# A minibinder interface on a DUF1364 domain-containing protein

An isoleucine on a loop near the C-terminus of the target, a DUF1364 domain-containing protein, stood out in the starting complex, where several residues from the beginning of a 64-residue minibinder gathered around it.

Target sequence: MKIVSKKLRDSARDQDCTLRLDGCRFSPEFTVLCHLPVGMKGVGLKSPDLFAVFGCDHCHAVIDGRAHGHYTEADLLRALAETQMIWVRMGLLKIQGVAA

Starting binder sequence: NRVADAMEWTLLVIRSGRYNKRILQELIDEFEELIPIVEEEIGDEDVIQIYKVRVSMLRKIKAQ

That residue was Ile95. The binder's first and third helices also met a target helical face around Leu77, and the third reached a patch around Phe51. All structures and effects described here were computed, with the predicted interface as the basis for comparison, and none was measured. Each variant was made from the best design at the time, the incumbent, and mutations always refer to the binder.

## The N-terminus and its partners along the third helix

The predicted affinity of the N1F variant came out far behind that of the starting design. Binder Asn1 had hydrogen-bonded to the backbone of target Ile95, which a phenyl ring cannot do, and Phe1 found no lasting contact. The pose shifted, and the salt bridge from binder Glu45 to target Lys46 was among the losses. A polar side chain seemed better suited to this exposed backbone.

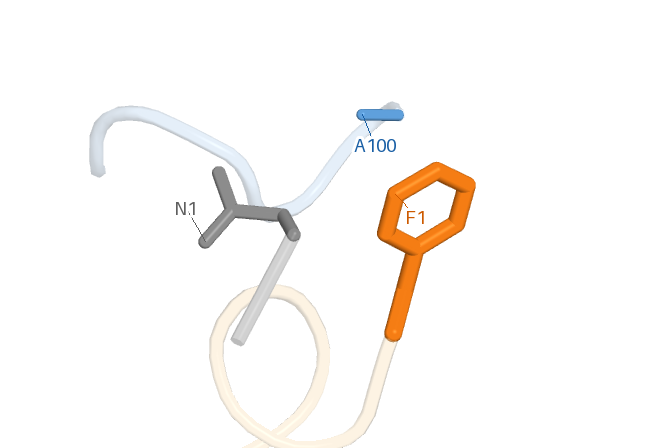
N1F near target Ala100, with the old binder laid onto the new pose, the old side chain gray, the new one orange and target residues blue. Here and below, any dashes link polar atoms that lie close in one sampled model; only those that persist from model to model count as bonds in the text.

With N1D/D5E/K60Y, the modelled hold on the target loosened greatly, and the binder could not be placed reliably. Aspartate lacks the amide donor of binder Asn1, and tyrosine removed the positive charge that Lys60 had set beside target Glu73, while Asp5 had made no regular contact. The individual effects could not be separated.

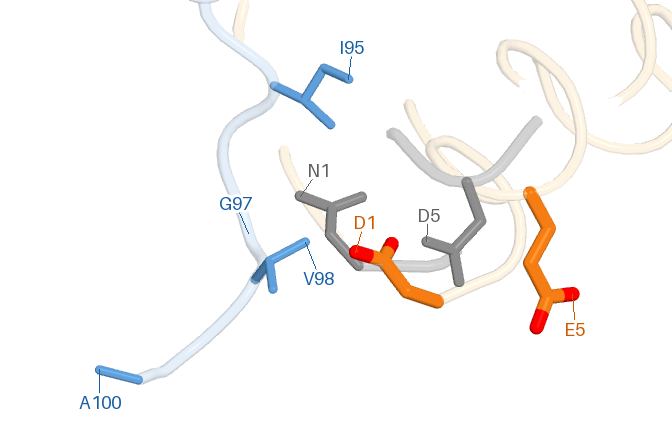
N1D and D5E with target Ile95, Gly97, Val98 and Ala100.

The V3F/R54E/K60R variant probably bound less strongly, according to the prediction. Binder Phe3 spread along target residues 95 to 98, further than valine had, and Arg60 formed a salt bridge with target Glu73. Binder Glu54, however, only grazed target Leu77 and Gln84, where arginine had made packing contact and a hydrogen bond, respectively. A shorter, charged side chain on this largely nonpolar face may have outweighed the gains.

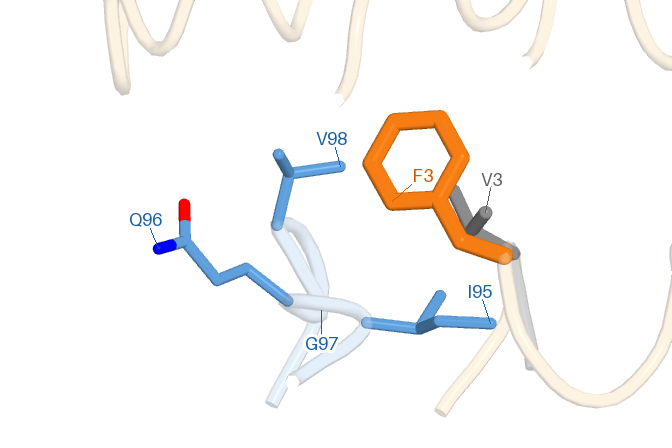
V3F with target Ile95, Gln96, Gly97 and Val98.

Set against the incumbent, N1S/E8I/M57F fell far behind in computed affinity and yielded no dependable pose. Binder Met57 had fitted among target Val38, Leu76 and Leu77, where a rigid ring might be harder to accommodate. Yet the variant also shortened the hydrogen-bonding residue at position 1 and replaced Glu8, which had no stable partner, so the cause remained open.

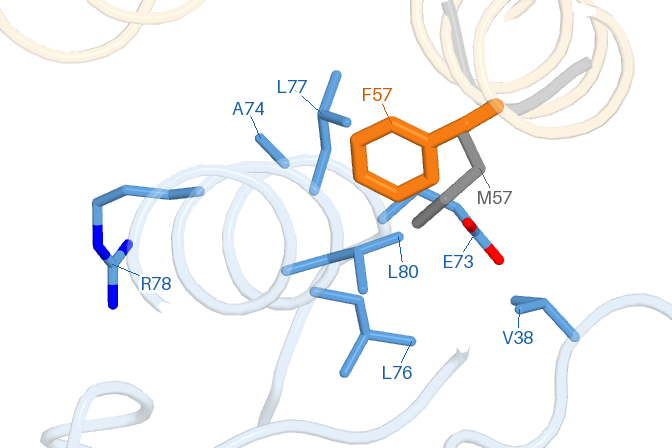
M57F laid onto the earlier design's pose, with target residues including Val38, Leu76 and Leu77.

With A4G, the predicted grip weakened sharply, leaving no convincing placement of the binder. The methyl group of binder Ala4 had rested on target Ile95. Glycine removed that contact and favors helices poorly, so it may also have frayed the start of the first helix.

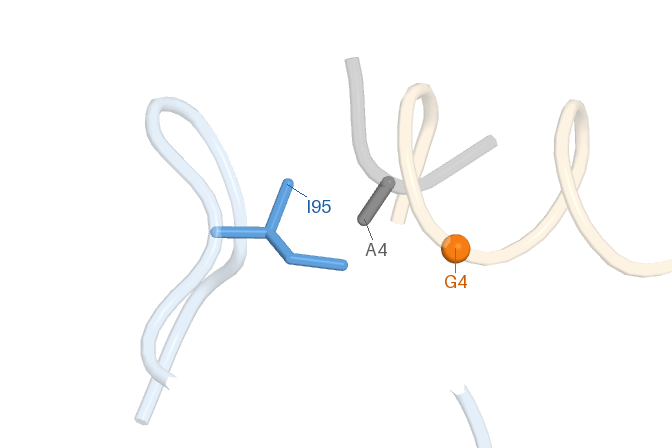
A4G beside target Ile95.

## The third helix and the adjoining surfaces

The R54Y variant was expected to bind about as strongly as the incumbent. Binder Tyr54 kept arginine's contact with target Leu77 and its hydrogen bond to Gln84, while adding packing against Leu80 and Ala81. A ring bearing a hydroxyl matched this mixed surface, but the extra contact brought no clear advantage, and the starting design was retained.

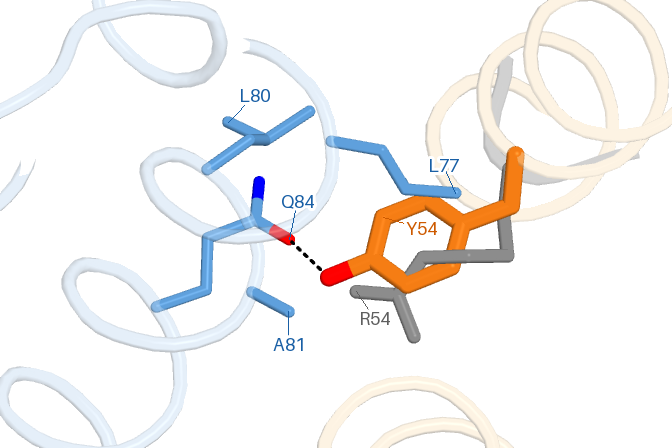
R54Y with target Leu77, Leu80, Ala81 and Gln84.

The modelled affinity of R15V/D46Y/Q49H came out far lower, with no trustworthy pose. The mutations replaced a set of polar anchors: binder Arg15 had formed a salt bridge with target Glu82, binder Asp46 a hydrogen bond with target Ser47, and binder Gln49 another with the backbone of target Lys46. Disturbing them together plausibly explained the loss.

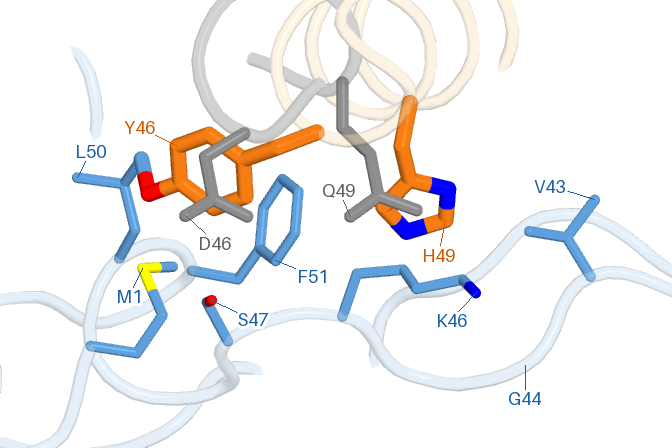
Q49H and D46Y with target residues including Lys46, Ser47, Leu50 and Phe51.

With Y51H, the binder's computed hold tightened. Binder Tyr51 had hydrogen-bonded to the backbone of target Gln96, whereas histidine merely brushed Ile95. Elsewhere, binder Met7, Asp46 and Val53 gained packing on target Met85, Lys46 and Met40, respectively, although binder Arg54 left target Leu77. The smaller ring may have let the helices settle differently, since its own contacts did not explain the gain. This variant became the incumbent.

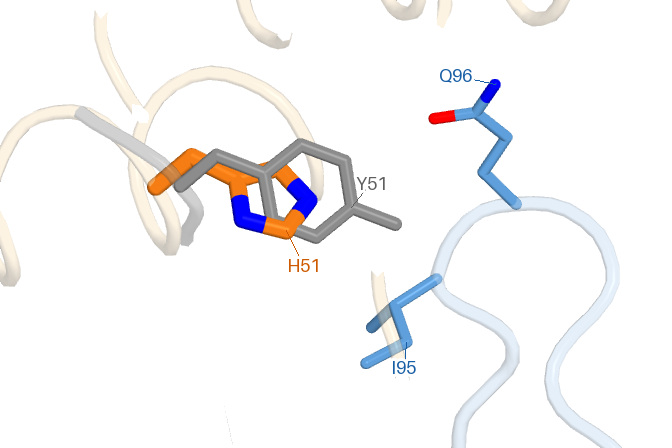
Y51H beside target Ile95 and Gln96.

The W9M variant was predicted to bind less strongly. Neither side chain at this first-helix position consistently touched the target, yet binder Asp46 and Gln49 lost their packing on target Lys46 and Met40, respectively. Tryptophan may have supported the binder's own fold, though the contacts could not establish this.

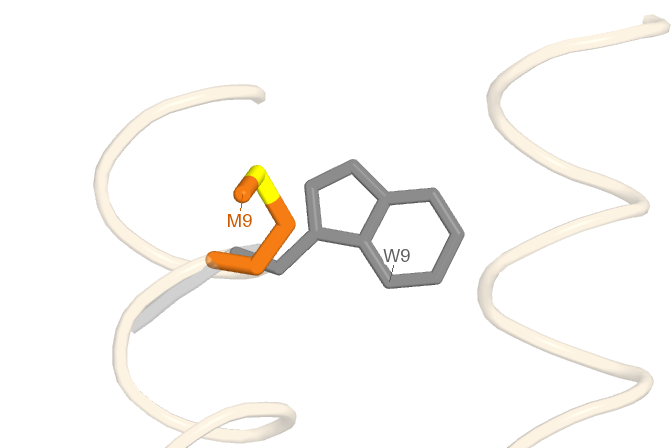
W9M, with no target residue near enough to be drawn.

In predicted affinity, V3S/D46A/Q49F came out behind the incumbent. Binder Ser3 only skimmed target Ile95 and Gln96, against which valine had packed, and Ala46 lost the hydrogen bond to target Ser47. Binder Phe49 lay against target Val43 and Phe51 but gave up glutamine's bonds to the backbone of Gly44 and Lys46. Nonpolar contact apparently failed to repay these combined losses.

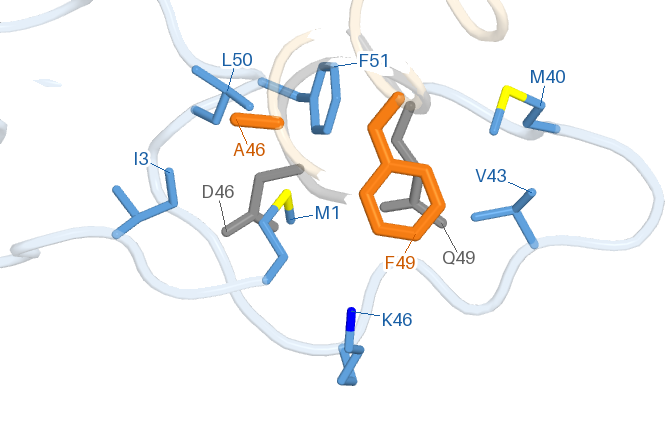
Q49F and D46A with target residues including Val43, Lys46, Leu50 and Phe51.

With V53S, the modelled hold loosened drastically, and no reliable complex emerged. Binder Val53 had sat against target Val38, Met40 and Phe51. Serine is smaller and polar, and presumably left this hydrophobic patch poorly covered while offering a hydroxyl that is costly to bury.

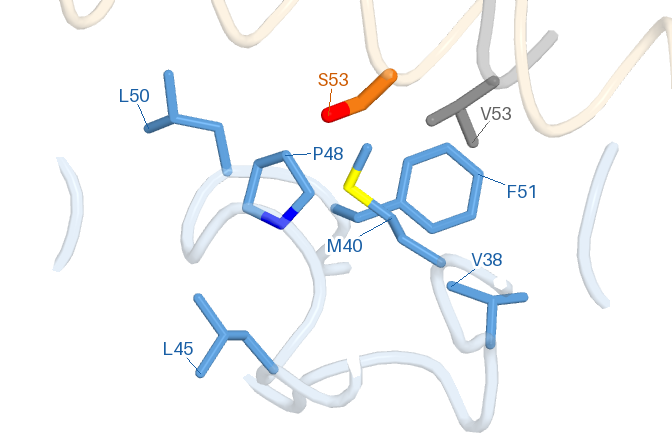
V53S with target residues including Val38, Met40 and Phe51.

On the His51 background, the R54Y variant probably bound about as strongly as the incumbent, by the same calculation. Binder Tyr54 again added packing on target Leu77, Leu80 and Ala81 to the Gln84 hydrogen bond. Binder Val53 lost target Met40, however, and binder Ser56 lost its bond to the backbone of target Gly39, perhaps offsetting the gain. The incumbent stood.

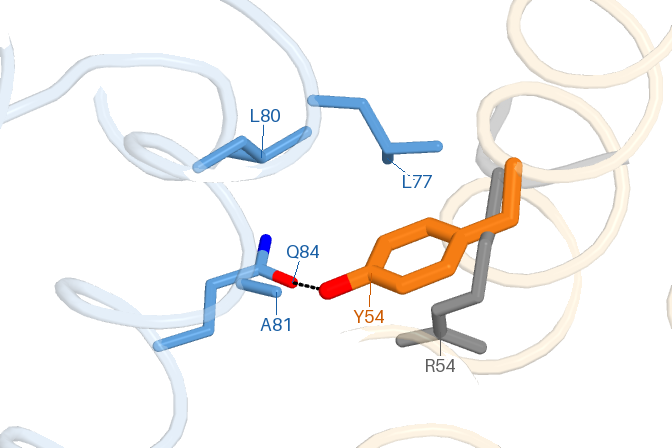
R54Y in the His51 background, with target Leu77, Leu80, Ala81 and Gln84.

The computed affinity of V3N/D44V/M57R dropped far below the incumbent's, and its pose was unresolved. Arginine put a charge where binder Met57 had met target Val38, Leu76 and Leu77, albeit near Glu73. Asparagine made the binder's contact with target Ile95 at position 3 polar, while Asp44 had scarcely reached target Met1. The first two changes were the likelier causes, though neither was isolated.

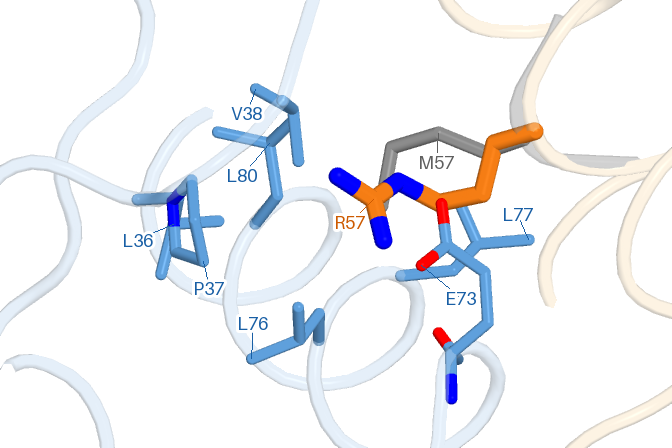
M57R laid onto the earlier design's pose, with target residues including Val38, Glu73, Leu76 and Leu77.

## The helical face and the rim of the site

With A4I/I14M/R54Y, the predicted hold tightened. Binder Ala4 no longer had a consistent contact in the incumbent, whereas Ile4 reached target Met85, Val88 and Ile95. Binder Met14 kept isoleucine's partners, target Ala74, Leu77 and Arg78, and Tyr54 behaved as before. Because R54Y alone had been neutral, the new hydrophobic packing at position 4 was an attractive explanation, but not a demonstrated one. All three mutations joined Y51H in the new incumbent.

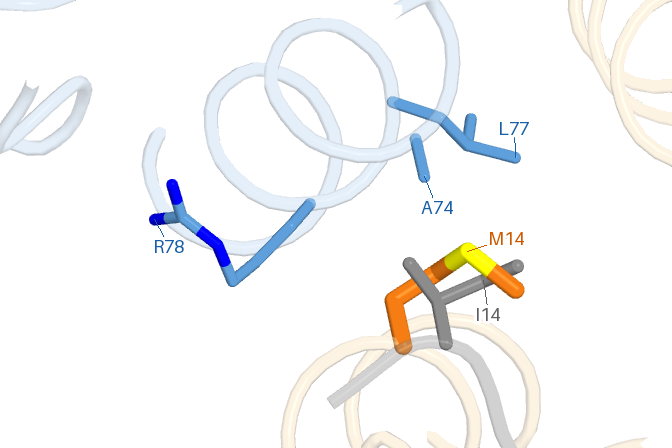
I14M with target Ala74, Leu77 and Arg78.

The L11Y/I37G/D46Q variant was expected to bind far less strongly. Binder Tyr11 lost leucine's contact with target Met85, and Gly37, in the second helix, gave up most of isoleucine's packing on target Val98 and Ala100. Binder Gln46 still touched target Leu50 but lacked aspartate's salt bridge to Lys46 and hydrogen bonds to Ser47. Each of these regions may have contributed.

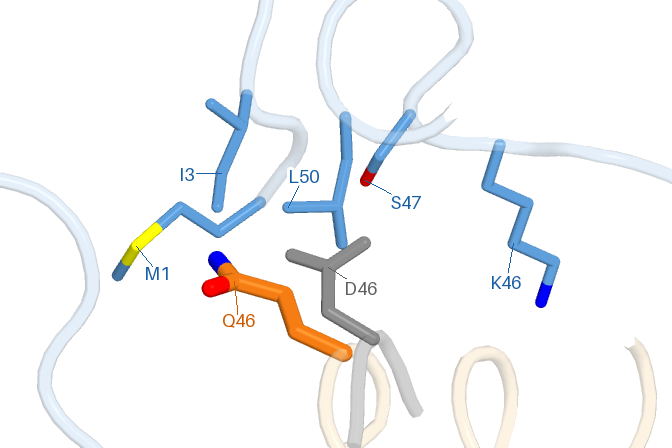
D46Q with target Met1, Ile3, Lys46, Ser47 and Leu50.

The modelled affinity of the K60I variant came out roughly even, and it was not adopted. Binder Ile60 lay against target Glu73 as lysine had, although small packing losses appeared at target Met40 and Val38. Lysine had formed no salt bridge there, which may be why its charge was dispensable.

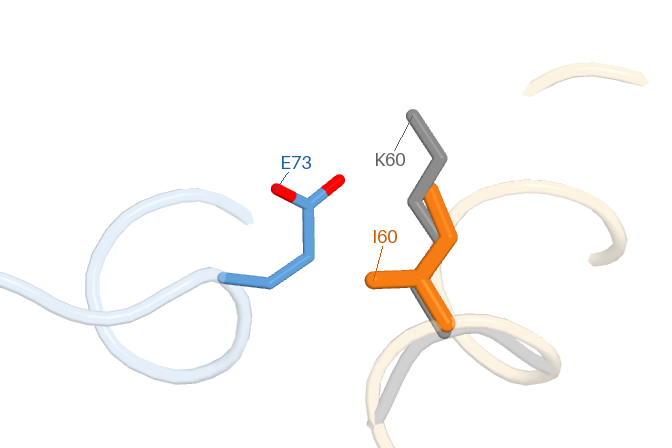
K60I beside target Glu73.

With D44S, the computed hold was essentially unchanged, so the incumbent remained. Binder Asp44, in the loop before the third helix, had touched target Met1 and hydrogen-bonded to its backbone, while serine made only glancing contact. The salt bridge from binder Asp46 to target Lys46 also disappeared, suggesting that these peripheral interactions added little.

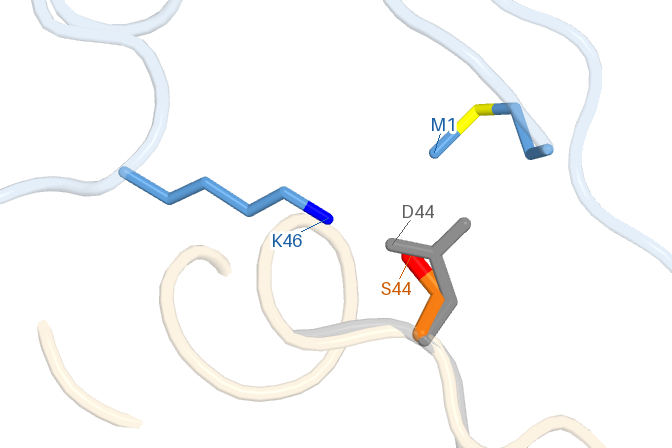
D44S with target Met1 and Lys46.

## The interface as a whole

The best design carried A4I/I14M/Y51H/R54Y. Its predicted binding was far stronger than that of the starting design, and its interface was modelled with confidence.

Final binder sequence: NRVIDAMEWTLLVMRSGRYNKRILQELIDEFEELIPIVEEEIGDEDVIQIHKVYVSMLRKIKAQ

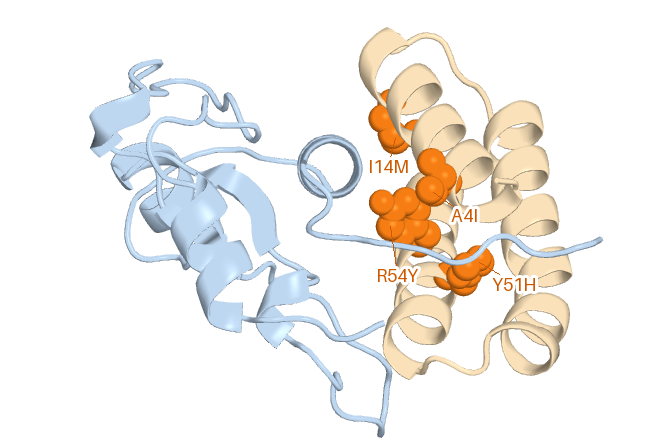
The final complex, with the target pale blue, the binder pale orange and side chains that differ from the start shown as orange spheres.

The predictions favored hydrophobic coverage of three target regions. Ile95, Met85 and Val88 were served by nonpolar side chains at binder positions 3, 4 and 7. The face around target Leu77 and Ala81 took binder Leu11, Met14, Met57 and Ile61, together with a long residue at 54, tyrosine or arginine, able to hydrogen-bond to target Gln84. Target Met40 and Phe51 called for a nonpolar residue such as valine at binder position 53.

Around these patches, the predictions favored Asn1 beside the target's Ile95 backbone, histidine over tyrosine at binder position 51, and retention of binder Trp9. Binder Asp46 and Gln49, which bonded to the target loop from Gly44 to Ser47, also appeared worth keeping, although they were only changed alongside other residues. Binder positions 44 and 60 tolerated serine and isoleucine, respectively. The clearest changes to avoid were phenylalanine at position 1, glycine at 4 and serine at 53, with more tentative warnings against rings or charges at 57 and against removing several polar anchors at once.